The target is DCF49_09685, a UPF0122 family protein from Lachnospiraceae. Its largely helical site combines a hydrophobic patch with acidic side chains and several basic ones.

Target sequence: MEKIVEQGLLYDFYGSLLTRHQQEIYEKVVYENLSLNEIAENEGISKQAVHDLVKRCTAIMRSYEEKLGMIRRFSRIRESAARLKKLASLDAVPDRMAQRLTEIAEEICADLES

Starting antibody Fv: VH: EVQLVQSGAEVKKPGASVKVSCKASGYTFTSRFMHWVRQAPGQGLEWIGGIDPSRGKAFYRRKFQGRVTMTADTSTSTVYMELSSLRSEDTAVYYCARFLGISLRAFDYWGQGTLVTVSS VL: DVQVTQSPSSLSASVGDRVTITCRSSQSLSLYYGFIPLSWYLHKPGKAPQLLIYEASNRASGVPDRFSGSGSGTDFTLTISSLQPEDFATYYCQQIVGGLATFGQGTKVEIK

A model of the two together, with the target as the first chain:
Amino acid sequence: MEKIVEQGLLYDFYGSLLTRHQQEIYEKVVYENLSLNEIAENEGISKQAVHDLVKRCTAIMRSYEEKLGMIRRFSRIRESAARLKKLASLDAVPDRMAQRLTEIAEEICADLES
Amino acid sequence: EVQLVQSGAEVKKPGASVKVSCKASGYTFTSRFMHWVRQAPGQGLEWIGGIDPSRGKAFYRRKFQGRVTMTADTSTSTVYMELSSLRSEDTAVYYCARFLGISLRAFDYWGQGTLVTVSS
Amino acid sequence: DVQVTQSPSSLSASVGDRVTITCRSSQSLSLYYGFIPLSWYLHKPGKAPQLLIYEASNRASGVPDRFSGSGSGTDFTLTISSLQPEDFATYYCQQIVGGLATFGQGTKVEIK
């Protein structure tokens, strides 16, 4: 698993639950692509302090996923909607029904993004 | 229907600044990040940076750090990108693009583009 | 930084041809809860880019089924099963991890 890929995904789902200071530092990693040295210099703290904060924030958000499962649940619902769209494209499904089923699947996906 | 409408073409001299606007409609403006991408003549697409309009917080590709500023005006649903200390290699078409979101991580709607020409 | 590299940089093809474009990421974009942050765009001169494929394999709304995407990890493919006159364009792959976006250098598909 690529560290930056996981960090970005965790932050997208759980970043709002971090403190404001944790968000500010973590966003410099996942949004600004700053190195730990660059962050430490900007904040006037040691590289180790930045590393420890980022590592702790990652662990906190992993623990939220272990307990809440929002990423896993979101993924499963999205996968189910994709299967609905696939079934709607079968030859045995009348065109009007296929369009309505596809619209429902797309509504589910749009609701997940809201 | 989602629309992103950008300001018109600009001609600038080296060393000047340019500010391009992108007005969004058809969705809740603060619900999505807005990004900026450019294409220089004969070149590919190049990502510049993005902004979270709900907080006004911007983030930039390292190459542009220090020369680019992105801002958002929620009262007009408009994002601005300002690029300073212009050089001839900044001649490009500049696009705003809406970030689709957490699960999709793509740009689903794009502005029409704004040509910025930097010439002496 | 995560980089993506496309091949080929250009190709010539005829209407009806099967076209394949590849994209290689410098870091694995392995499935993380089923998310693959890789997308494909079509871009014609004078027009805005158009999203074709998101999450490696999902067609965007309104995109014809002749376009398909596949791949995982570091290697991804866009396939056009039967090239149409409107498909002559430049194609870009792109990844987004967090807020950091990186485009491939582009693949120009030209009429033979």

Every effect on binding described here comes from computation on predicted structures, not from experiment. Antibody residues carry HC or LC for heavy or light chain, and unprefixed residues are the target's. Numbering is sequential along each chain.

## Trial 1: HC 105 and LC 28

With phenylalanine in place of HC Arg105 and histidine in place of LC Ser28, the modelled interface deteriorates, leaving the starting design as the incumbent. The variant cannot be placed reliably. HC Arg105 normally pairs with Asp12 and hydrogen-bonds to the Gly8 backbone, whereas LC Ser28 only grazes Val5, so losing the arginine is the likelier cause.

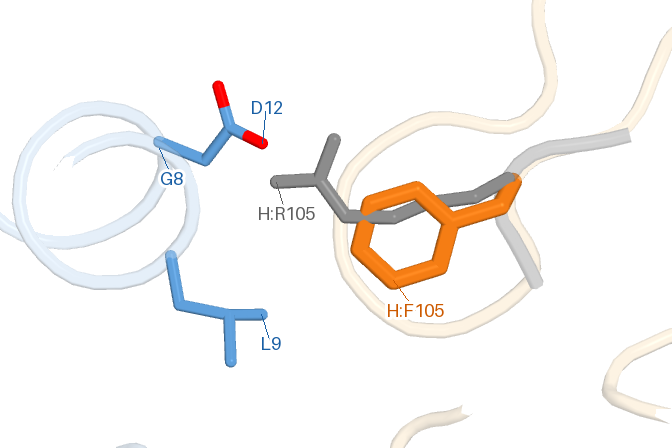
Phenylalanine (orange) in place of HC Arg105 (gray), with target Gly8, Leu9 and Asp12 in blue. Here and below, any dashes link polar atoms that lie close in one sampled model; a bond that most other predictions lack is treated as absent in the text.

## Trial 2: HC 57 and LC 30

Arginine in place of HC Lys57, with lysine in place of LC Ser30, improves the modelled interface. HC Lys57 pairs with Glu27 but lies near the like charge of Lys28; arginine's broader guanidinium bridges Glu27 and Glu32. LC Lys30 merely brushes Met1. The added salt bridge is a plausible explanation, though neither mutation is tested alone. Both carry forward.

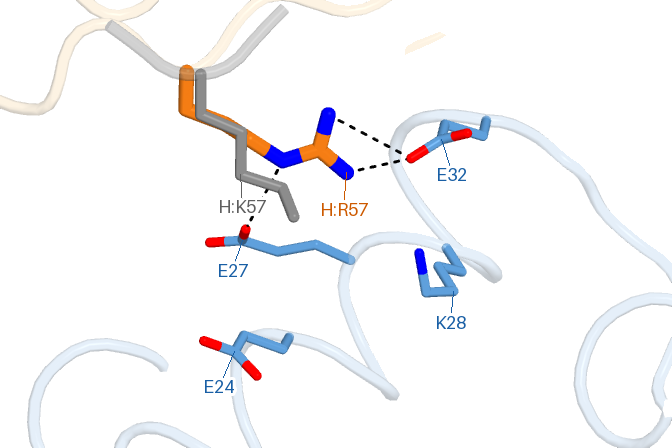
Arginine in place of HC Lys57, with target Glu27, Lys28 and Glu32.

## Trial 3: LC 31 and LC 34

Asparagine in place of LC Leu31 and lysine in place of LC Gly34 leave the modelled interface about the same, so the incumbent stays. In CDR-L1, the leucine rests against Met1, Val5 and Leu9, while asparagine keeps only Val5. The lysine skims Ser75 and Glu79 without forming a salt bridge.

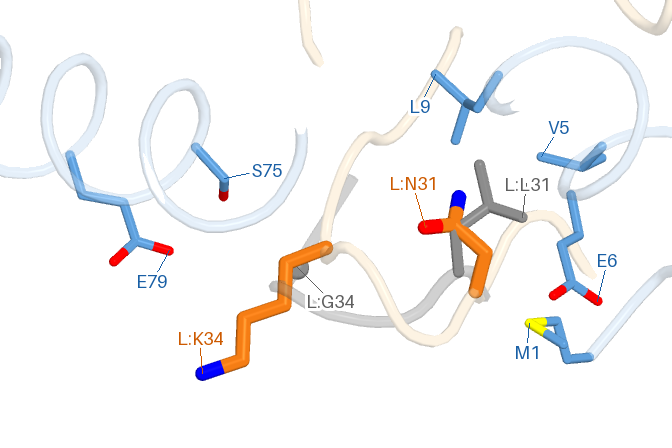
Asparagine and lysine in place of LC Leu31 and LC Gly34, with target Val5, Leu9, Ser75 and Glu79.

## Trial 4: LC 98

With methionine in place of LC Gly98, the modelled interface deteriorates. The glycine only grazes the target, and methionine packs against Ile4, Gln7, Gly8, Val30 and Tyr31. However, LC Gly99 loses its backbone hydrogen bond to Val30, and HC Phe33 leaves Tyr31. Extra bulk probably unseats CDR-L3.

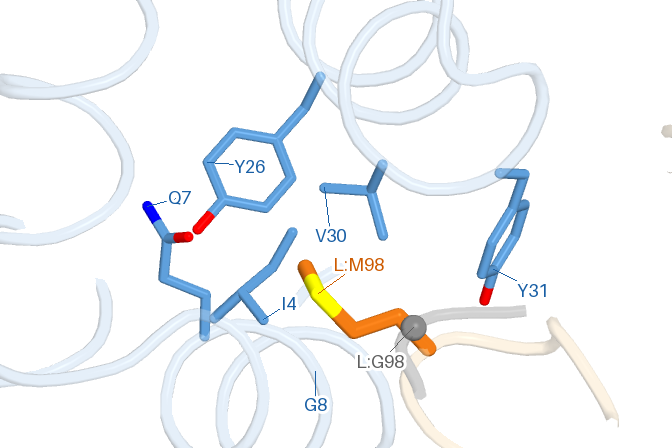
Methionine in place of LC Gly98, with target Ile4, Gln7, Val30 and Tyr31.

## Trial 5: LC 58

Arginine in place of LC Asn58 makes little difference to the modelled interface and is not kept. This CDR-L2 asparagine has no persistent partner, and arginine only brings a positive charge near Arg78, apparently at little cost.

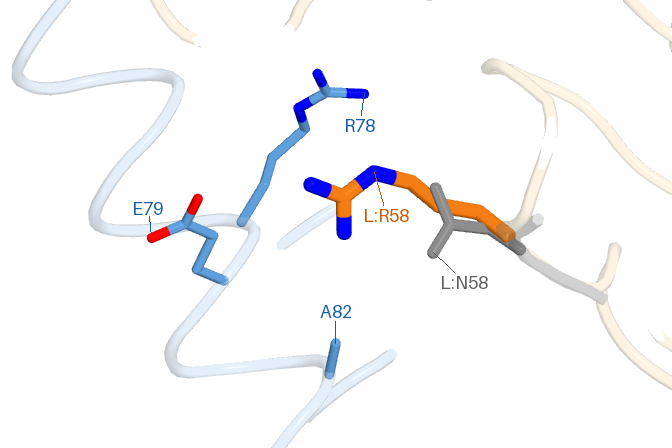
Arginine in place of LC Asn58, with target Arg78, Glu79 and Ala82.

## Trial 6: LC 31 and LC 35

Tyrosine goes in place of LC Leu31 and glutamate in place of LC Phe35, and the modelled interface deteriorates sharply. No dependable pose emerges. The incumbent's phenylalanine lies among Leu9, Phe13, Ile71 and Phe74, where burying a carboxylate should be costly, although the tyrosine may also contribute.

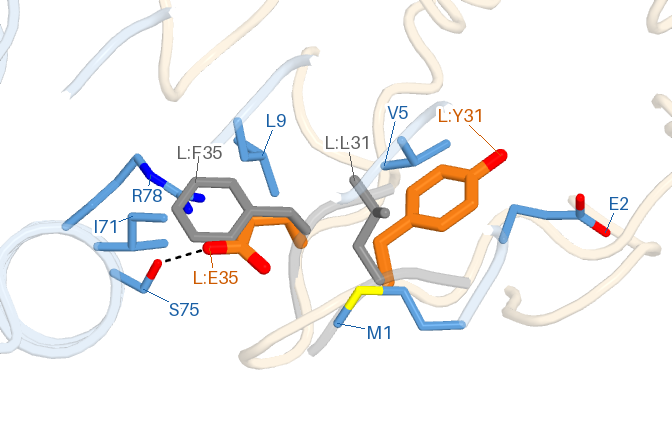
Glutamate and tyrosine in place of LC Phe35 and LC Leu31, with target Val5, Leu9, Ile71 and Arg78.

## Trial 7: HC 57 and LC 33

With glutamate in place of both HC Arg57 and LC Tyr33, the modelled interface deteriorates severely, and the complex's geometry becomes uncertain. The first mutation would set a negative charge against Glu27 and Glu32. The second removes a ring that lies against Ile71 and Arg72 and hydrogen-bonds to Glu65. Either could be responsible.

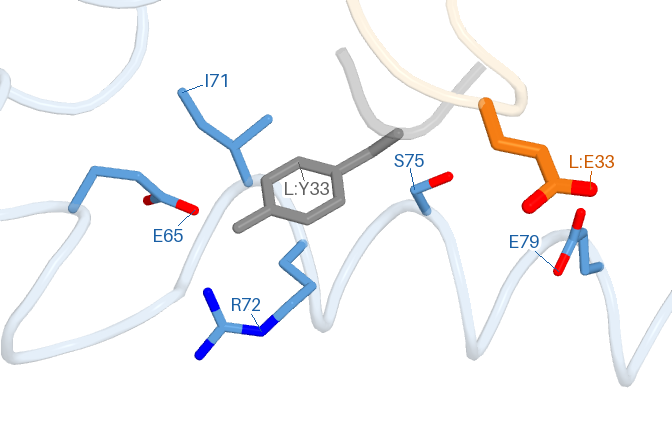
Glutamate in place of LC Tyr33, with target Glu65, Ile71 and Arg72.

## Trial 8: HC 103 and HC 105

Given tyrosine in place of HC Ser103 and histidine in place of HC Arg105, the modelled interface deteriorates. Tyrosine packs against Asp12, Phe13, Phe74 and Glu113 but gives up the serine's hydrogen bonds to Arg78 and Glu113. Histidine, shorter than arginine and mostly neutral, loses the Asp12 salt bridge and Gly8 hydrogen bond. Added packing seems a poor exchange for these polar contacts.

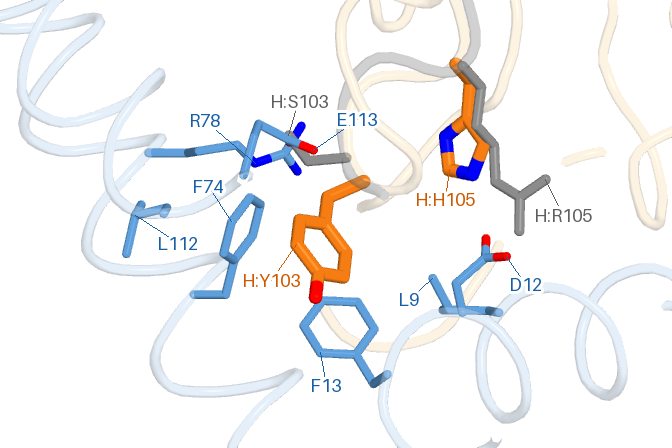
Tyrosine and histidine in place of HC Ser103 and HC Arg105, with target Asp12, Phe13, Phe74 and Glu113.

## Trial 9: HC 57 and HC 104

Asparagine in place of HC Arg57 and lysine in place of HC Leu104 make the modelled interface deteriorate greatly. With no trustworthy pose, only the old contacts offer clues. Neutral asparagine cannot form the salt bridges to Glu27 and Glu32, and lysine puts a charge where leucine lies against Glu113. Any attraction to that glutamate evidently fails to rescue the pair.

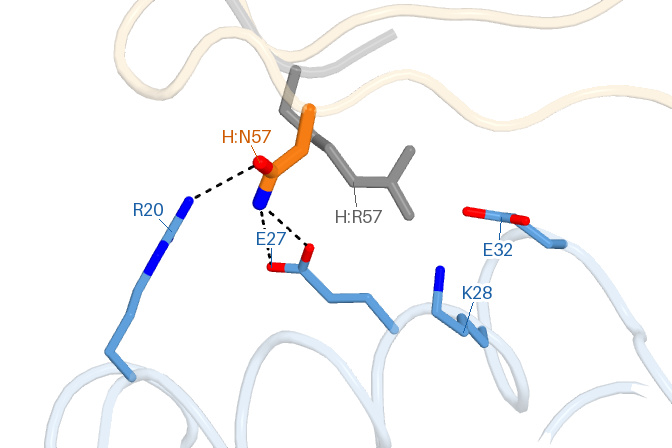
Asparagine in place of HC Arg57, with target Glu27, Lys28 and Glu32.

## Trial 10: LC 31

With aspartate in place of LC Leu31, the modelled interface holds roughly steady, and the incumbent remains. Packing against Met1, Val5 and Leu9 disappears, while LC Gly34 gains a backbone hydrogen bond to Arg78. As in trial 3, the leucine looks dispensable.

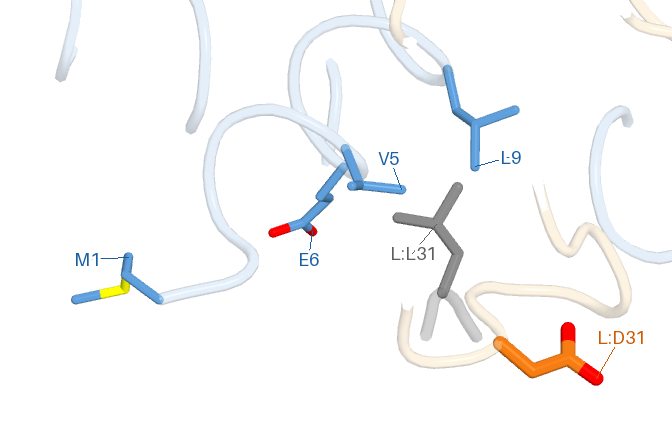
Aspartate in place of LC Leu31, with target Met1, Val5 and Leu9.

## Trial 11: HC 105 and LC 98

Asparagine in place of HC Arg105 accompanies methionine in place of LC Gly98, and the modelled interface deteriorates steeply, with no reliable pose. Methionine alone does less harm in trial 4, which suggests a further cost from losing the arginine's hold on Asp12 and Gly8.

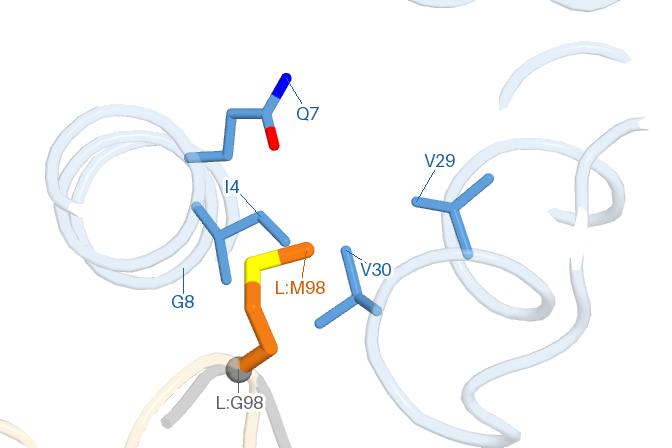
Methionine in place of LC Gly98, with target Ile4, Gln7, Gly8 and Val30.

## Trial 12: LC 28

With arginine in place of LC Ser28, the modelled interface improves. Serine scarcely reaches Glu2 and Val5, whereas arginine lies along Glu2, forms a salt bridge with it and makes a main-chain hydrogen bond to Lys3. Length and positive charge appear to suit the target's N-terminus, and this variant becomes the incumbent.

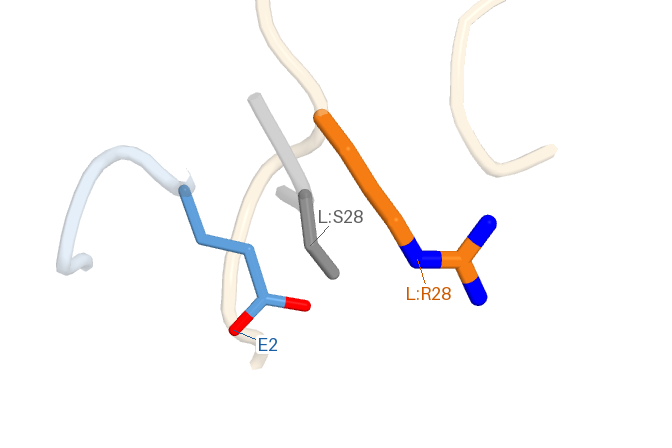
Arginine in place of LC Ser28, with target Glu2.

## Trial 13: HC 104 and LC 97

Valine goes in place of HC Leu104 and tyrosine in place of LC Val97; the modelled interface deteriorates. The new valine trades leucine's packing against Arg78 and Glu113 for a backbone hydrogen bond to Glu113. On the LC, contact shifts from Lys3 to Ile4 and Val5. Lost reach in CDR-H3 or added bulk in CDR-L3 could explain the decline.

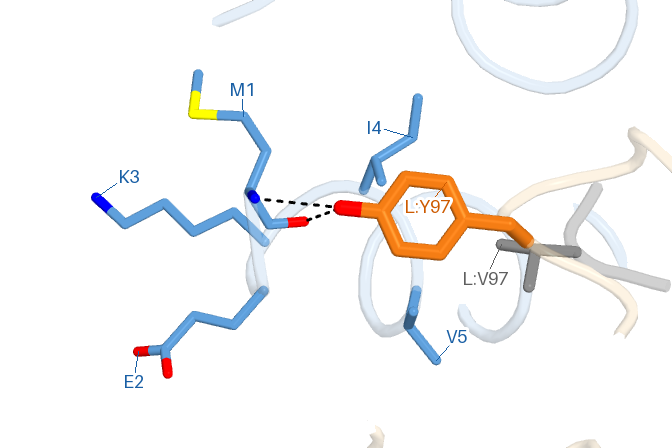
Tyrosine in place of LC Val97, with target Lys3, Ile4 and Val5.

## Trial 14: HC 103 and LC 30

With isoleucine in place of HC Ser103 and tyrosine in place of LC Lys30, the modelled interface deteriorates. Isoleucine adds packing around Phe74 and Leu112 but lacks the hydroxyl that bonds to Glu113. LC Lys30, which now packs against Glu2 and Ile4 and makes backbone hydrogen bonds with Lys3 and Val5, yields to a ring resting on Met1. The effects cannot be separated.

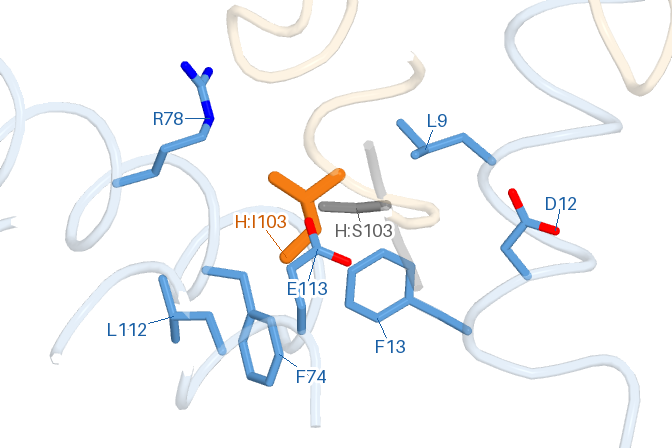
Isoleucine in place of HC Ser103, with target Phe13, Phe74, Leu112 and Glu113.

## Trial 15: HC 32

Phenylalanine in place of HC Arg32 leaves the modelled interface essentially unchanged and is not retained. The CDR-H1 arginine just brushes Glu113 and Ser114, and the ring settles against Glu113 with no evident net benefit.

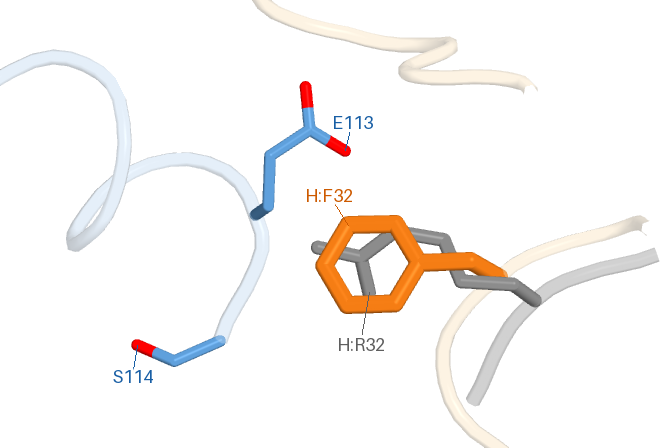
Phenylalanine in place of HC Arg32, with target Glu113 and Ser114.

## Trial 16: HC 103

With glycine in place of HC Ser103, the modelled interface improves greatly, and the mutation is kept. Serine's contact with Phe13 and hydrogen bonds to Glu113 give way to a backbone hydrogen bond with Asp12. HC Ile102 now reaches Phe13, HC Leu104 reaches Phe74, and HC Arg32 bonds to the Glu113 backbone. Glycine's small size and flexibility probably let CDR-H3 seat its hydrophobic side chains better.

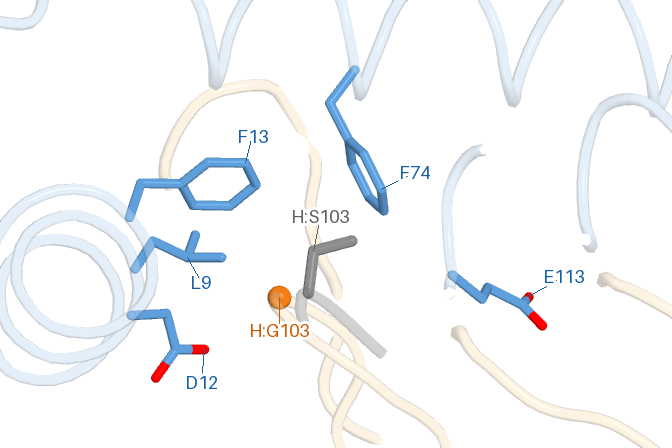
Glycine in place of HC Ser103, with target Asp12, Phe13, Phe74 and Glu113.

## The resulting design

The trial 16 variant is the best overall, with a modelled interface far better than the starting one. It carries HC Arg57, HC Gly103, LC Arg28 and LC Lys30.

Final sequence: VH: EVQLVQSGAEVKKPGASVKVSCKASGYTFTSRFMHWVRQAPGQGLEWIGGIDPSRGRAFYRRKFQGRVTMTADTSTSTVYMELSSLRSEDTAVYYCARFLGIGLRAFDYWGQGTLVTVSS VL: DVQVTQSPSSLSASVGDRVTITCRSSQRLKLYYGFIPLSWYLHKPGKAPQLLIYEASNRASGVPDRFSGSGSGTDFTLTISSLQPEDFATYYCQQIVGGLATFGQGTKVEIK

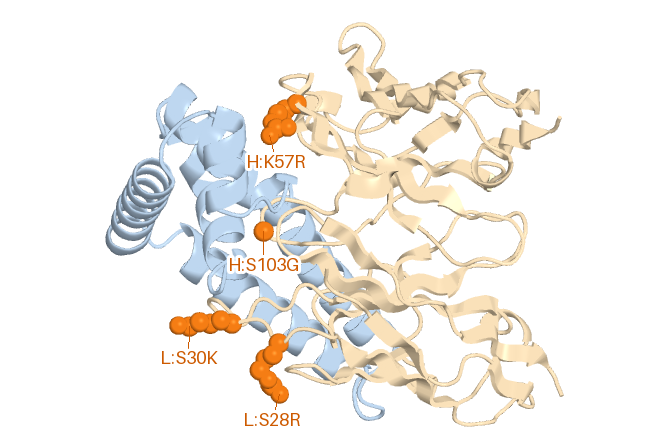
The final complex, with the target pale blue, the antibody pale orange and side chains that differ from the start as orange spheres.

The predictions favor positive side chains facing the target's acids: HC Arg105 at Asp12 and HC Arg57 at Glu27 and Glu32, alongside the untested HC Arg55 and HC Arg62 at Glu27 and Glu38. They also favor LC Arg28, although its Glu2 salt bridge is not evident in the final model.

The hydrophobic patch around Leu9, Phe13, Ile71 and Phe74 is covered by aromatic LC Tyr32, LC Tyr33 and LC Phe35 and aliphatic HC Ile102 and HC Leu104. Glycine is preferred at HC 103 and LC 98, where the loops make backbone hydrogen bonds. LC 31, LC 58 and HC 32 appear more tolerant.

The predictions argue against bulk at those glycines and, on the evidence of paired mutations, against replacing HC Arg105 or HC Leu104, removing the positive charge at HC 57, or putting acids at LC 33 and LC 35.